The target is an IPT/TIG domain-containing protein from a marine sediment metagenome: MGVKIGELTIALNGSNSSAISGRTLRTLSSIMIVAPAALDGTVTVQVPDGIGSSPTWVNLTRPSGSAAGHVDVTIGSSKAIILDSVPAHGLRVSSAASEDPAKVFPIFGEEKAHQ

The starting design is a minibinder of 63 residues: SRFARRVERMAEEAKRNDPNILNFFITSKRKGGKTYYTIFYLVRDASGKKRYTYVTIEEPPAD

Structure prediction before any mutation:
């Protein structure tokens, strides 16, 4: 059961959303990202390549079901994805196109069990 | 835990043996009374682009 933890927004005419911080992500055992309707471009999930003030954001991928390759983790219009393994150092979404109007992606998370 | 160190060594060995693995991060969680570890590998593909891929490993029951 996830609770709403915030939103990722791709601003009008932008392609990259705001980011979820590592501090927030480290508290979560899973995260769900919900896409709005009518996305203009293919939306991928991105993770920073390191910790710091200006990381490069790179695509999260998973093995393809039918090939030896890897495929980007994407979110379709009006669809949701769940990441059962949370990349705990940063997360955002990125569109292959400029988005018009602005697109808002609600974020839901499940807290880690206390150890 | 002993298994957590085993997962860490697995990731370290993979990085030592593959120059295209640039870095890794490990996270864990408990679900349904079991512990799962995920290794996120930062990899460079043939074109030089970076991406993350991952593998999740369930800790086996204690013997």
């Amino acid at each position: 059961m996830g609770v709403k933890i915030g939103e990722l927004t791709i601003a009008l005419n932008g392609s990259n959303s705001s980011a979820i911080s590592g501090r927030t992500l480290r508290t979560l055992s899973s995260i769900m990202i919900v896409a709005p309707a009518a996305l203009d471009g293919t939306v991928t999930v991105q993770v920073p390549d390191g910790i710091g003030s200006s990381p490069t954001w790179v695509n999260l991928t998973r093995p393809s079901g039918s090939a030896a390759g890897h495929v980007d983790v994407t979110i379709g219009s009006s669809k949701a994805i769940i990441l059962d393994s949370v990349p705990a150092h940063g997360l955002r979404v990125s569109s292959a196109a400029s988005e018009d109007p602005a697109k808002v992606f609600p974020i839901f998370g499940e807290e880690k069990a206390h150890q | 835990s002993r298994f957590a160190r085993r997962v860490e060594r697995m990731a370290e060995e993979a990085k030592r043996n593959d120059p295209n693995i640039l870095n890794f991060f490990i996270t864990s969680k408990r679900k349904g009374g079991k512990t799962y570890y995920t290794i996120f590998y930062l990899v460079r593909d043939a074109s030089g682009k970076k991406r993350y891929t991952y593998v999740t490993i369930e800790e086996p029951p204690a013997d």

The binder meets the target with three strands. On the third, Y52 forms backbone hydrogen bonds with target N59 and T61, while K50 makes a salt bridge with target D49, and R51 and T53 lie against target H70. On the second, F40 covers target L60 and the loop residues S85, V86 and P87. On the first, F25 rests on target H89, and K29 reaches the backbone of target S29 and D84. All structures and effects on binding described here are computed, not measured.

The first variant changes F to L at position 25 of the binder, and the predicted verdict is impaired binding. Leucine still touches target H89 and adds P87, but binder Y52 loses its hydrogen bond to H89 and its contacts with target P48. A new bond from binder N23 to the backbone of target D49 apparently does not compensate.

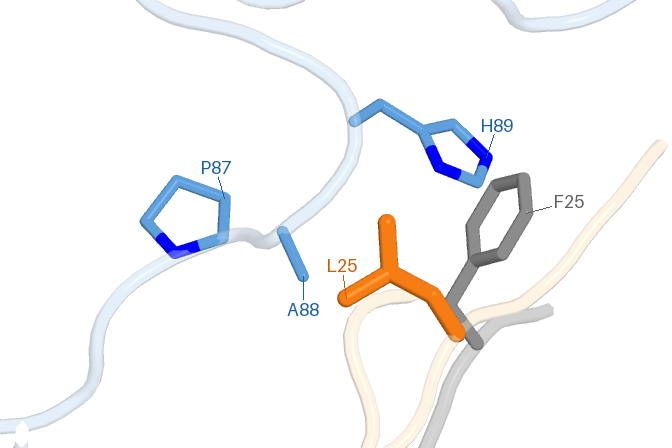
F to L at position 25, with the old side chain gray, the new one orange, and target P87, A88 and H89 blue. In every panel, a dashed line is a polar contact in that particular model; the discussion ignores those that don't recur across predictions.

Were the binder to take on F to Q at position 25, the expected result would be about the same binding. Glutamine stays against target H89 and hydrogen bonds to the backbone of A88 and H89, which may offset the loss of the ring and of binder Y52's bond to H89. The starting design remains the running best.

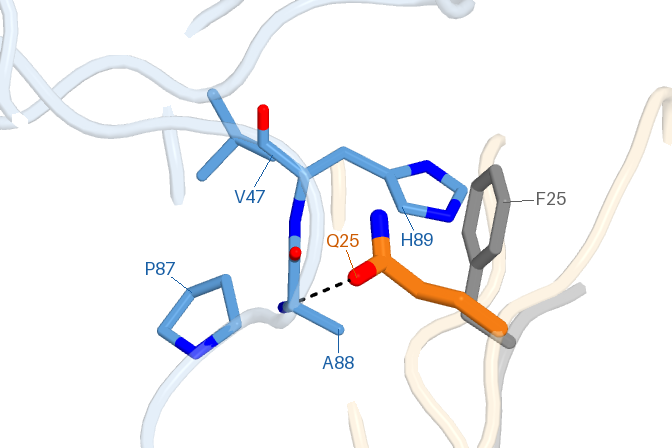
F to Q at position 25, with target V47, P87, A88 and H89.

The variant with R to H at position 51 is predicted to bind about as well as the running best, and is not kept. Histidine lies against target T61 and H70 without arginine's hydrogen bonds to them, which suggests that those bonds contribute little.

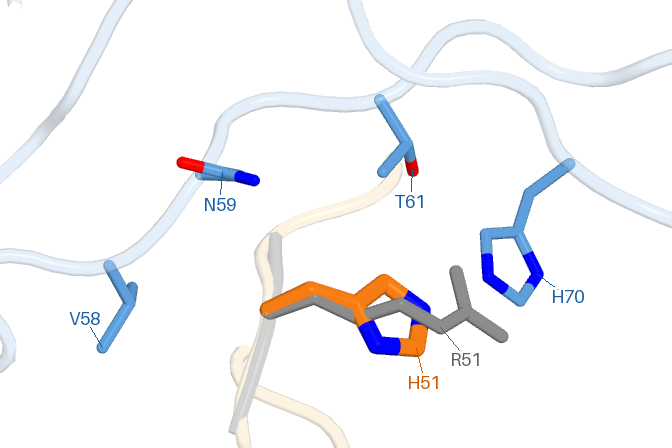
R to H at position 51, with target V58, N59, T61 and H70.

The computed effect of K to H at position 29 is strongly detrimental. Lysine touches target S29 and hydrogen bonds to the backbone of S29 and D84, whereas the variant cannot be placed reliably on the target. Histidine, shorter and mostly uncharged, may be unable to make those bonds.

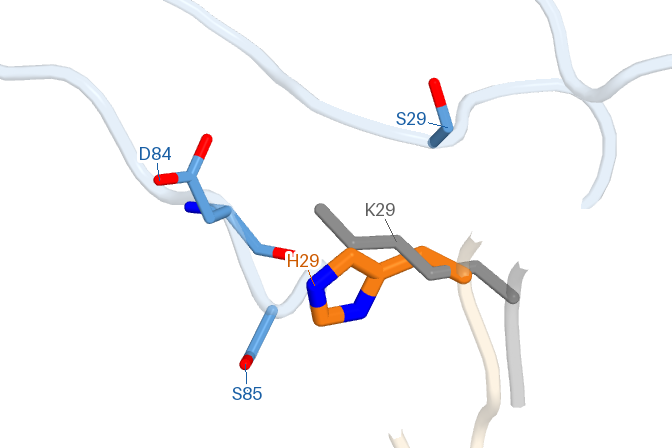
K to H at position 29, with target S29, D84 and S85.

Upon changing K to R at position 50, the complex is predicted to form less readily. The salt bridge with target D49 survives, but the packing against V58 does not. Binder R51 trades its hydrogen bonds for a salt bridge with target D72, and binder Y52 loses its bond to the backbone of target P48. The broader arginine tip seems to unsettle its neighbours.

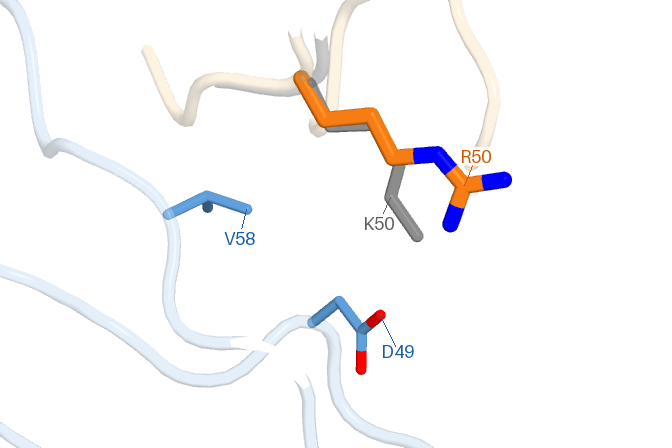
K to R at position 50, with target D49 and V58.

For modelled binding, F to L at position 40 is highly detrimental. The phenyl ring spans target L60, S85, V86 and P87, and with leucine no dependable arrangement of the complex emerges. Hydrophobic character alone appears insufficient for this patch.

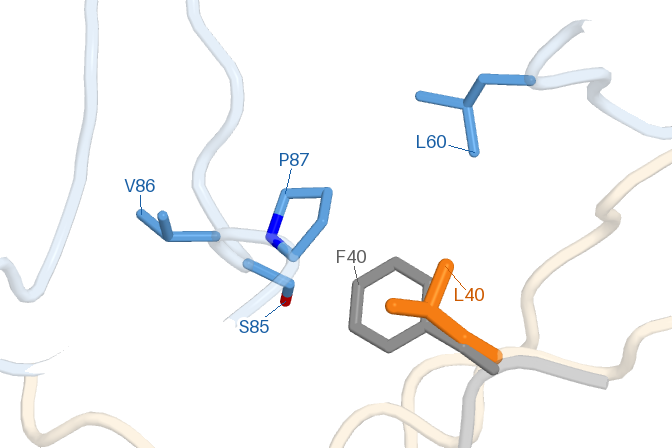
F to L at position 40, with target L60, S85, V86 and P87.

If K to T at position 50 is introduced, the prediction is severe impairment. The variant has no trustworthy bound structure to inspect, but a short, neutral threonine cannot replace lysine's salt bridge with target D49. That may explain why it fares worse than arginine, which keeps the charge.

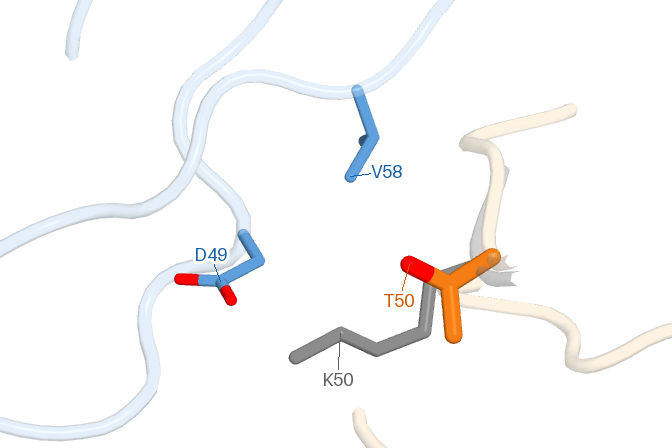
K to T at position 50, with target D49 and V58.

Changing R to K at position 51 results in improved predicted binding, and this variant becomes the running best. Lysine keeps the packing against target T61, while giving up the hydrogen bond to it and all contact with H70. As with histidine, arginine's bonds look dispensable, though the contacts do not explain the gain.

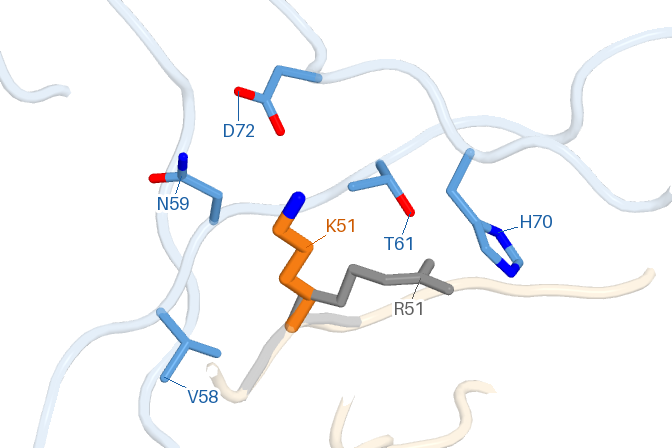
R to K at position 51, with target T61, H70 and D72.

With K51 now in place, the variant with T to S at position 53 is expected to bind worse. Serine, which lacks threonine's methyl group, still touches target H70 but no longer hydrogen bonds to it. Either the lost bond or the smaller surface could be responsible.

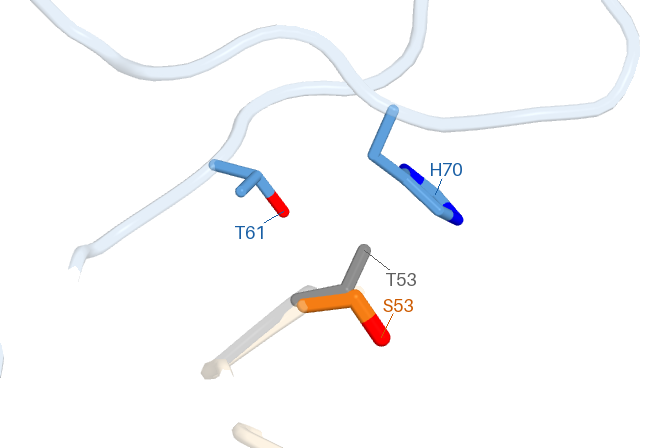
T to S at position 53, with target T61 and H70.

The predicted effect of F to L at position 40, this time alongside K51, is again strongly detrimental. The binder once more finds no convincing placement, so the gain at position 51 does not seem to relieve the need for a ring over the target loop from S85 to P87.

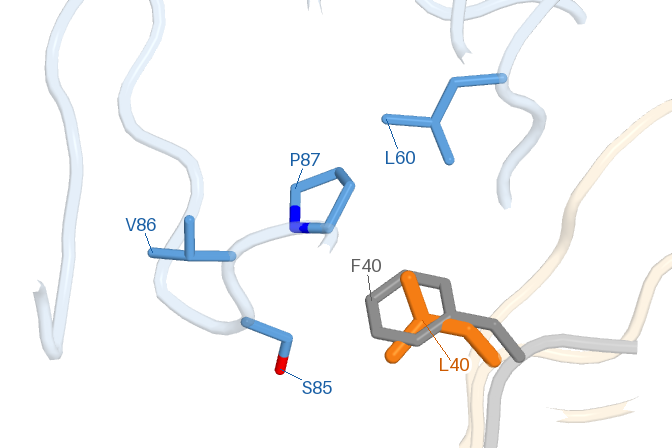
F to L at position 40, with target L60, S85, V86 and P87.

Upon changing F to M at position 40, the complex is expected to form far less readily, and its geometry is uncertain. Methionine is longer and more flexible than leucine, yet it is no substitute either. What both lack, and the patch around target P87 plausibly needs, is a broad, flat aromatic face.

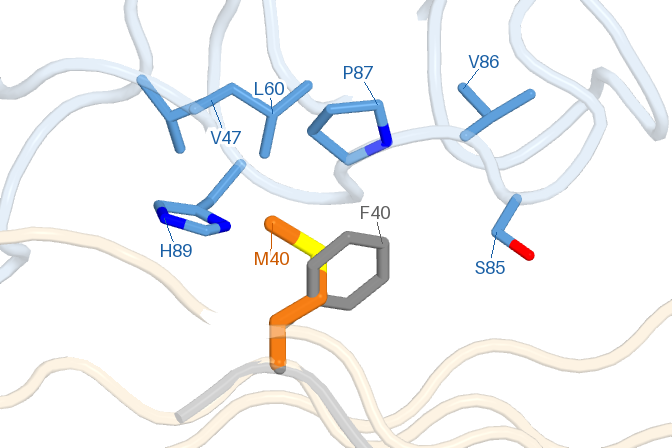
F to M at position 40, with target L60, S85, V86, P87 and H89.

For computed binding, L to Y at position 42, on the second strand, is very detrimental. Tyrosine keeps leucine's contact with target D49 and extends to V58, but binder K50 loses its salt bridge with D49, and binder Y52 its packing there. The larger ring probably displaces interactions worth more than the one it adds.

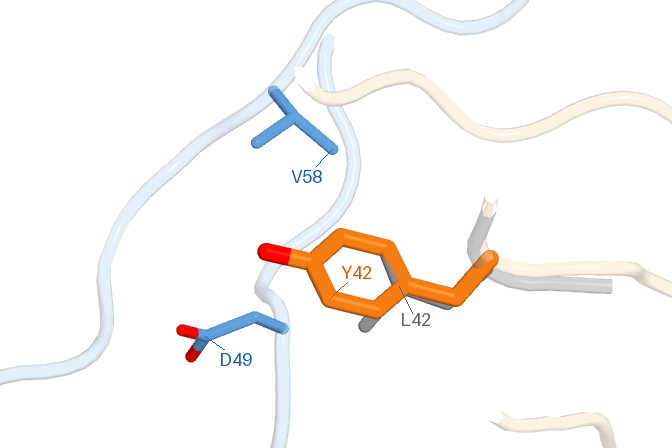
L to Y at position 42, with target D49 and V58.

If T to Q at position 53 is introduced, the predicted verdict is improvement, and the change joins K51 in the running best. Glutamine lies against target H70 without threonine's hydrogen bond, and binder K50 regains contact with target V58. Since serine and glutamine both lose that bond with opposite outcomes, side-chain size or reach is the likelier influence.

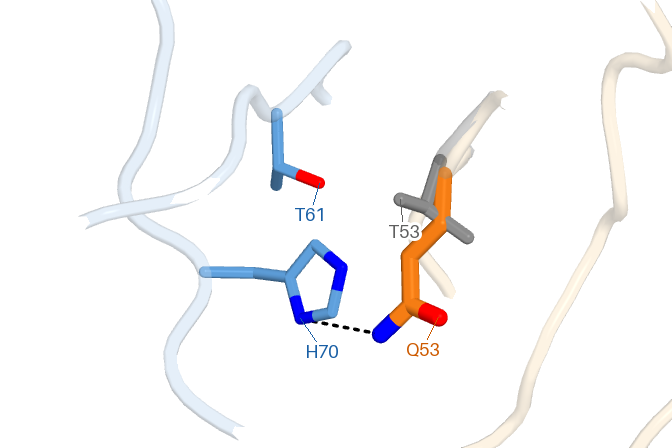
T to Q at position 53, with target T61 and H70.

Were the binder to take on R to D at position 30, on the first strand, modelled binding would be about the same. Arginine only grazes target Q115, and aspartate makes no lasting contact, so this position seems too peripheral for its charge to matter. The change is not carried forward.

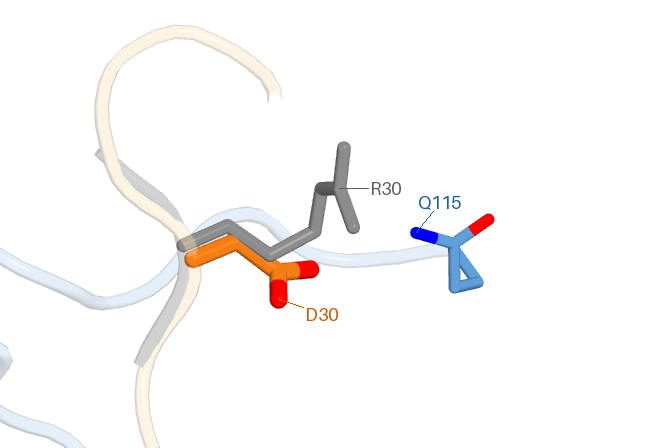
R to D at position 30, with target Q115.

The variant with K to R at position 49, on the third strand, is predicted to bind much as the running best does. Lysine brushes target N59, while arginine settles on no target residue. Neighbouring binder K50 gains packing against target D49 to no evident benefit, and the binder keeps K49.

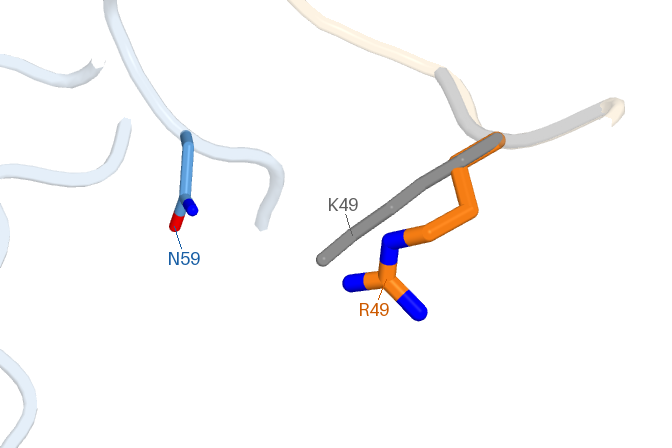
K to R at position 49, with target N59.

The computed effect of F to Y at position 25 is favorable, and the change is kept. Tyrosine preserves the packing against target H89, adds A88 and hydrogen bonds to the A88 backbone. It seems to unite the ring of phenylalanine with the polar reach of glutamine, whereas leucine offers neither. Elsewhere, binder Y54 gains contact with target S85, while binder F40 and K50 part from target L60 and V58 respectively, and binder Y52 loses its bond to the backbone of target P48.

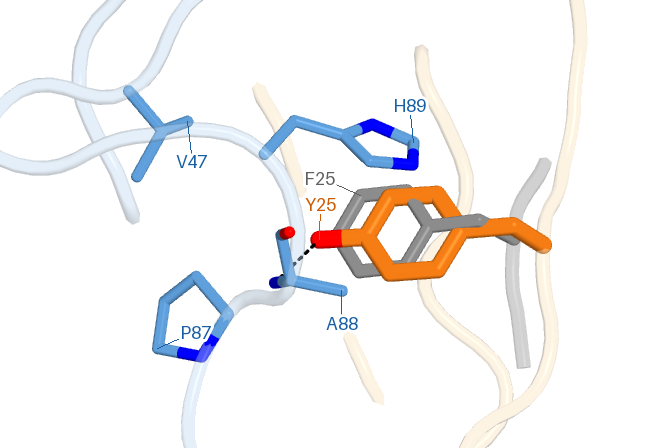
F to Y at position 25, with target V47, P87, A88 and H89.

The best design overall carries F to Y at position 25, R to K at position 51 and T to Q at position 53. It has a confidently modelled interface and is predicted to bind far better than the start: SRFARRVERMAEEAKRNDPNILNFYITSKRKGGKTYYTIFYLVRDASGKKKYQYVTIEEPPAD

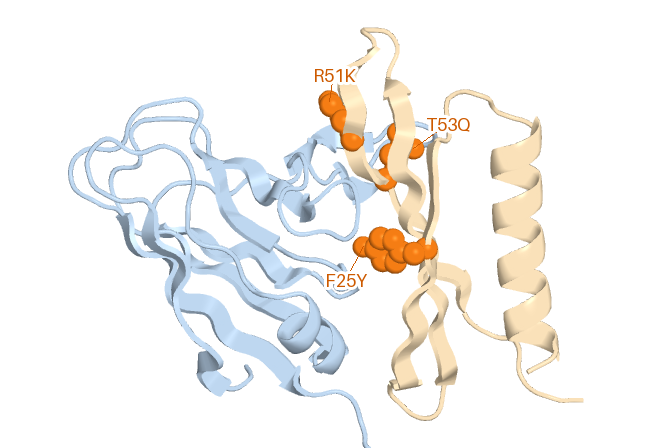
The final complex, with the target pale blue, the binder pale orange and the side chains changed from the start as orange spheres.

The predictions favor a binder that pairs its backbone at Y52 with target N59 and T61, and sets aromatic rings against the target loop from S85 to H89. Position 40 is best served by phenylalanine, and position 25 by tyrosine, which can also bond to the loop's backbone. Binder T38 and T56 hydrogen bond to target S85, and binder Y54 lies across target L60, R62, P63 and S85, although no variant tests these residues or Y52.

Around this centre, the predictions favor lysine at binder position 29 for the backbone of target S29 and D84, at 50 for target D49, and at 51, where it touches target T61 and, in the final model, forms a salt bridge with D72. Glutamine suits position 53 beside target H70, while positions 30 and 49 tolerate the changes tried. The changes to avoid, by these predictions, are leucine or methionine at 40, leucine at 25, histidine at 29, threonine or arginine at 50, serine at 53, and a bulky tyrosine at 42, next to the salt bridge with target D49.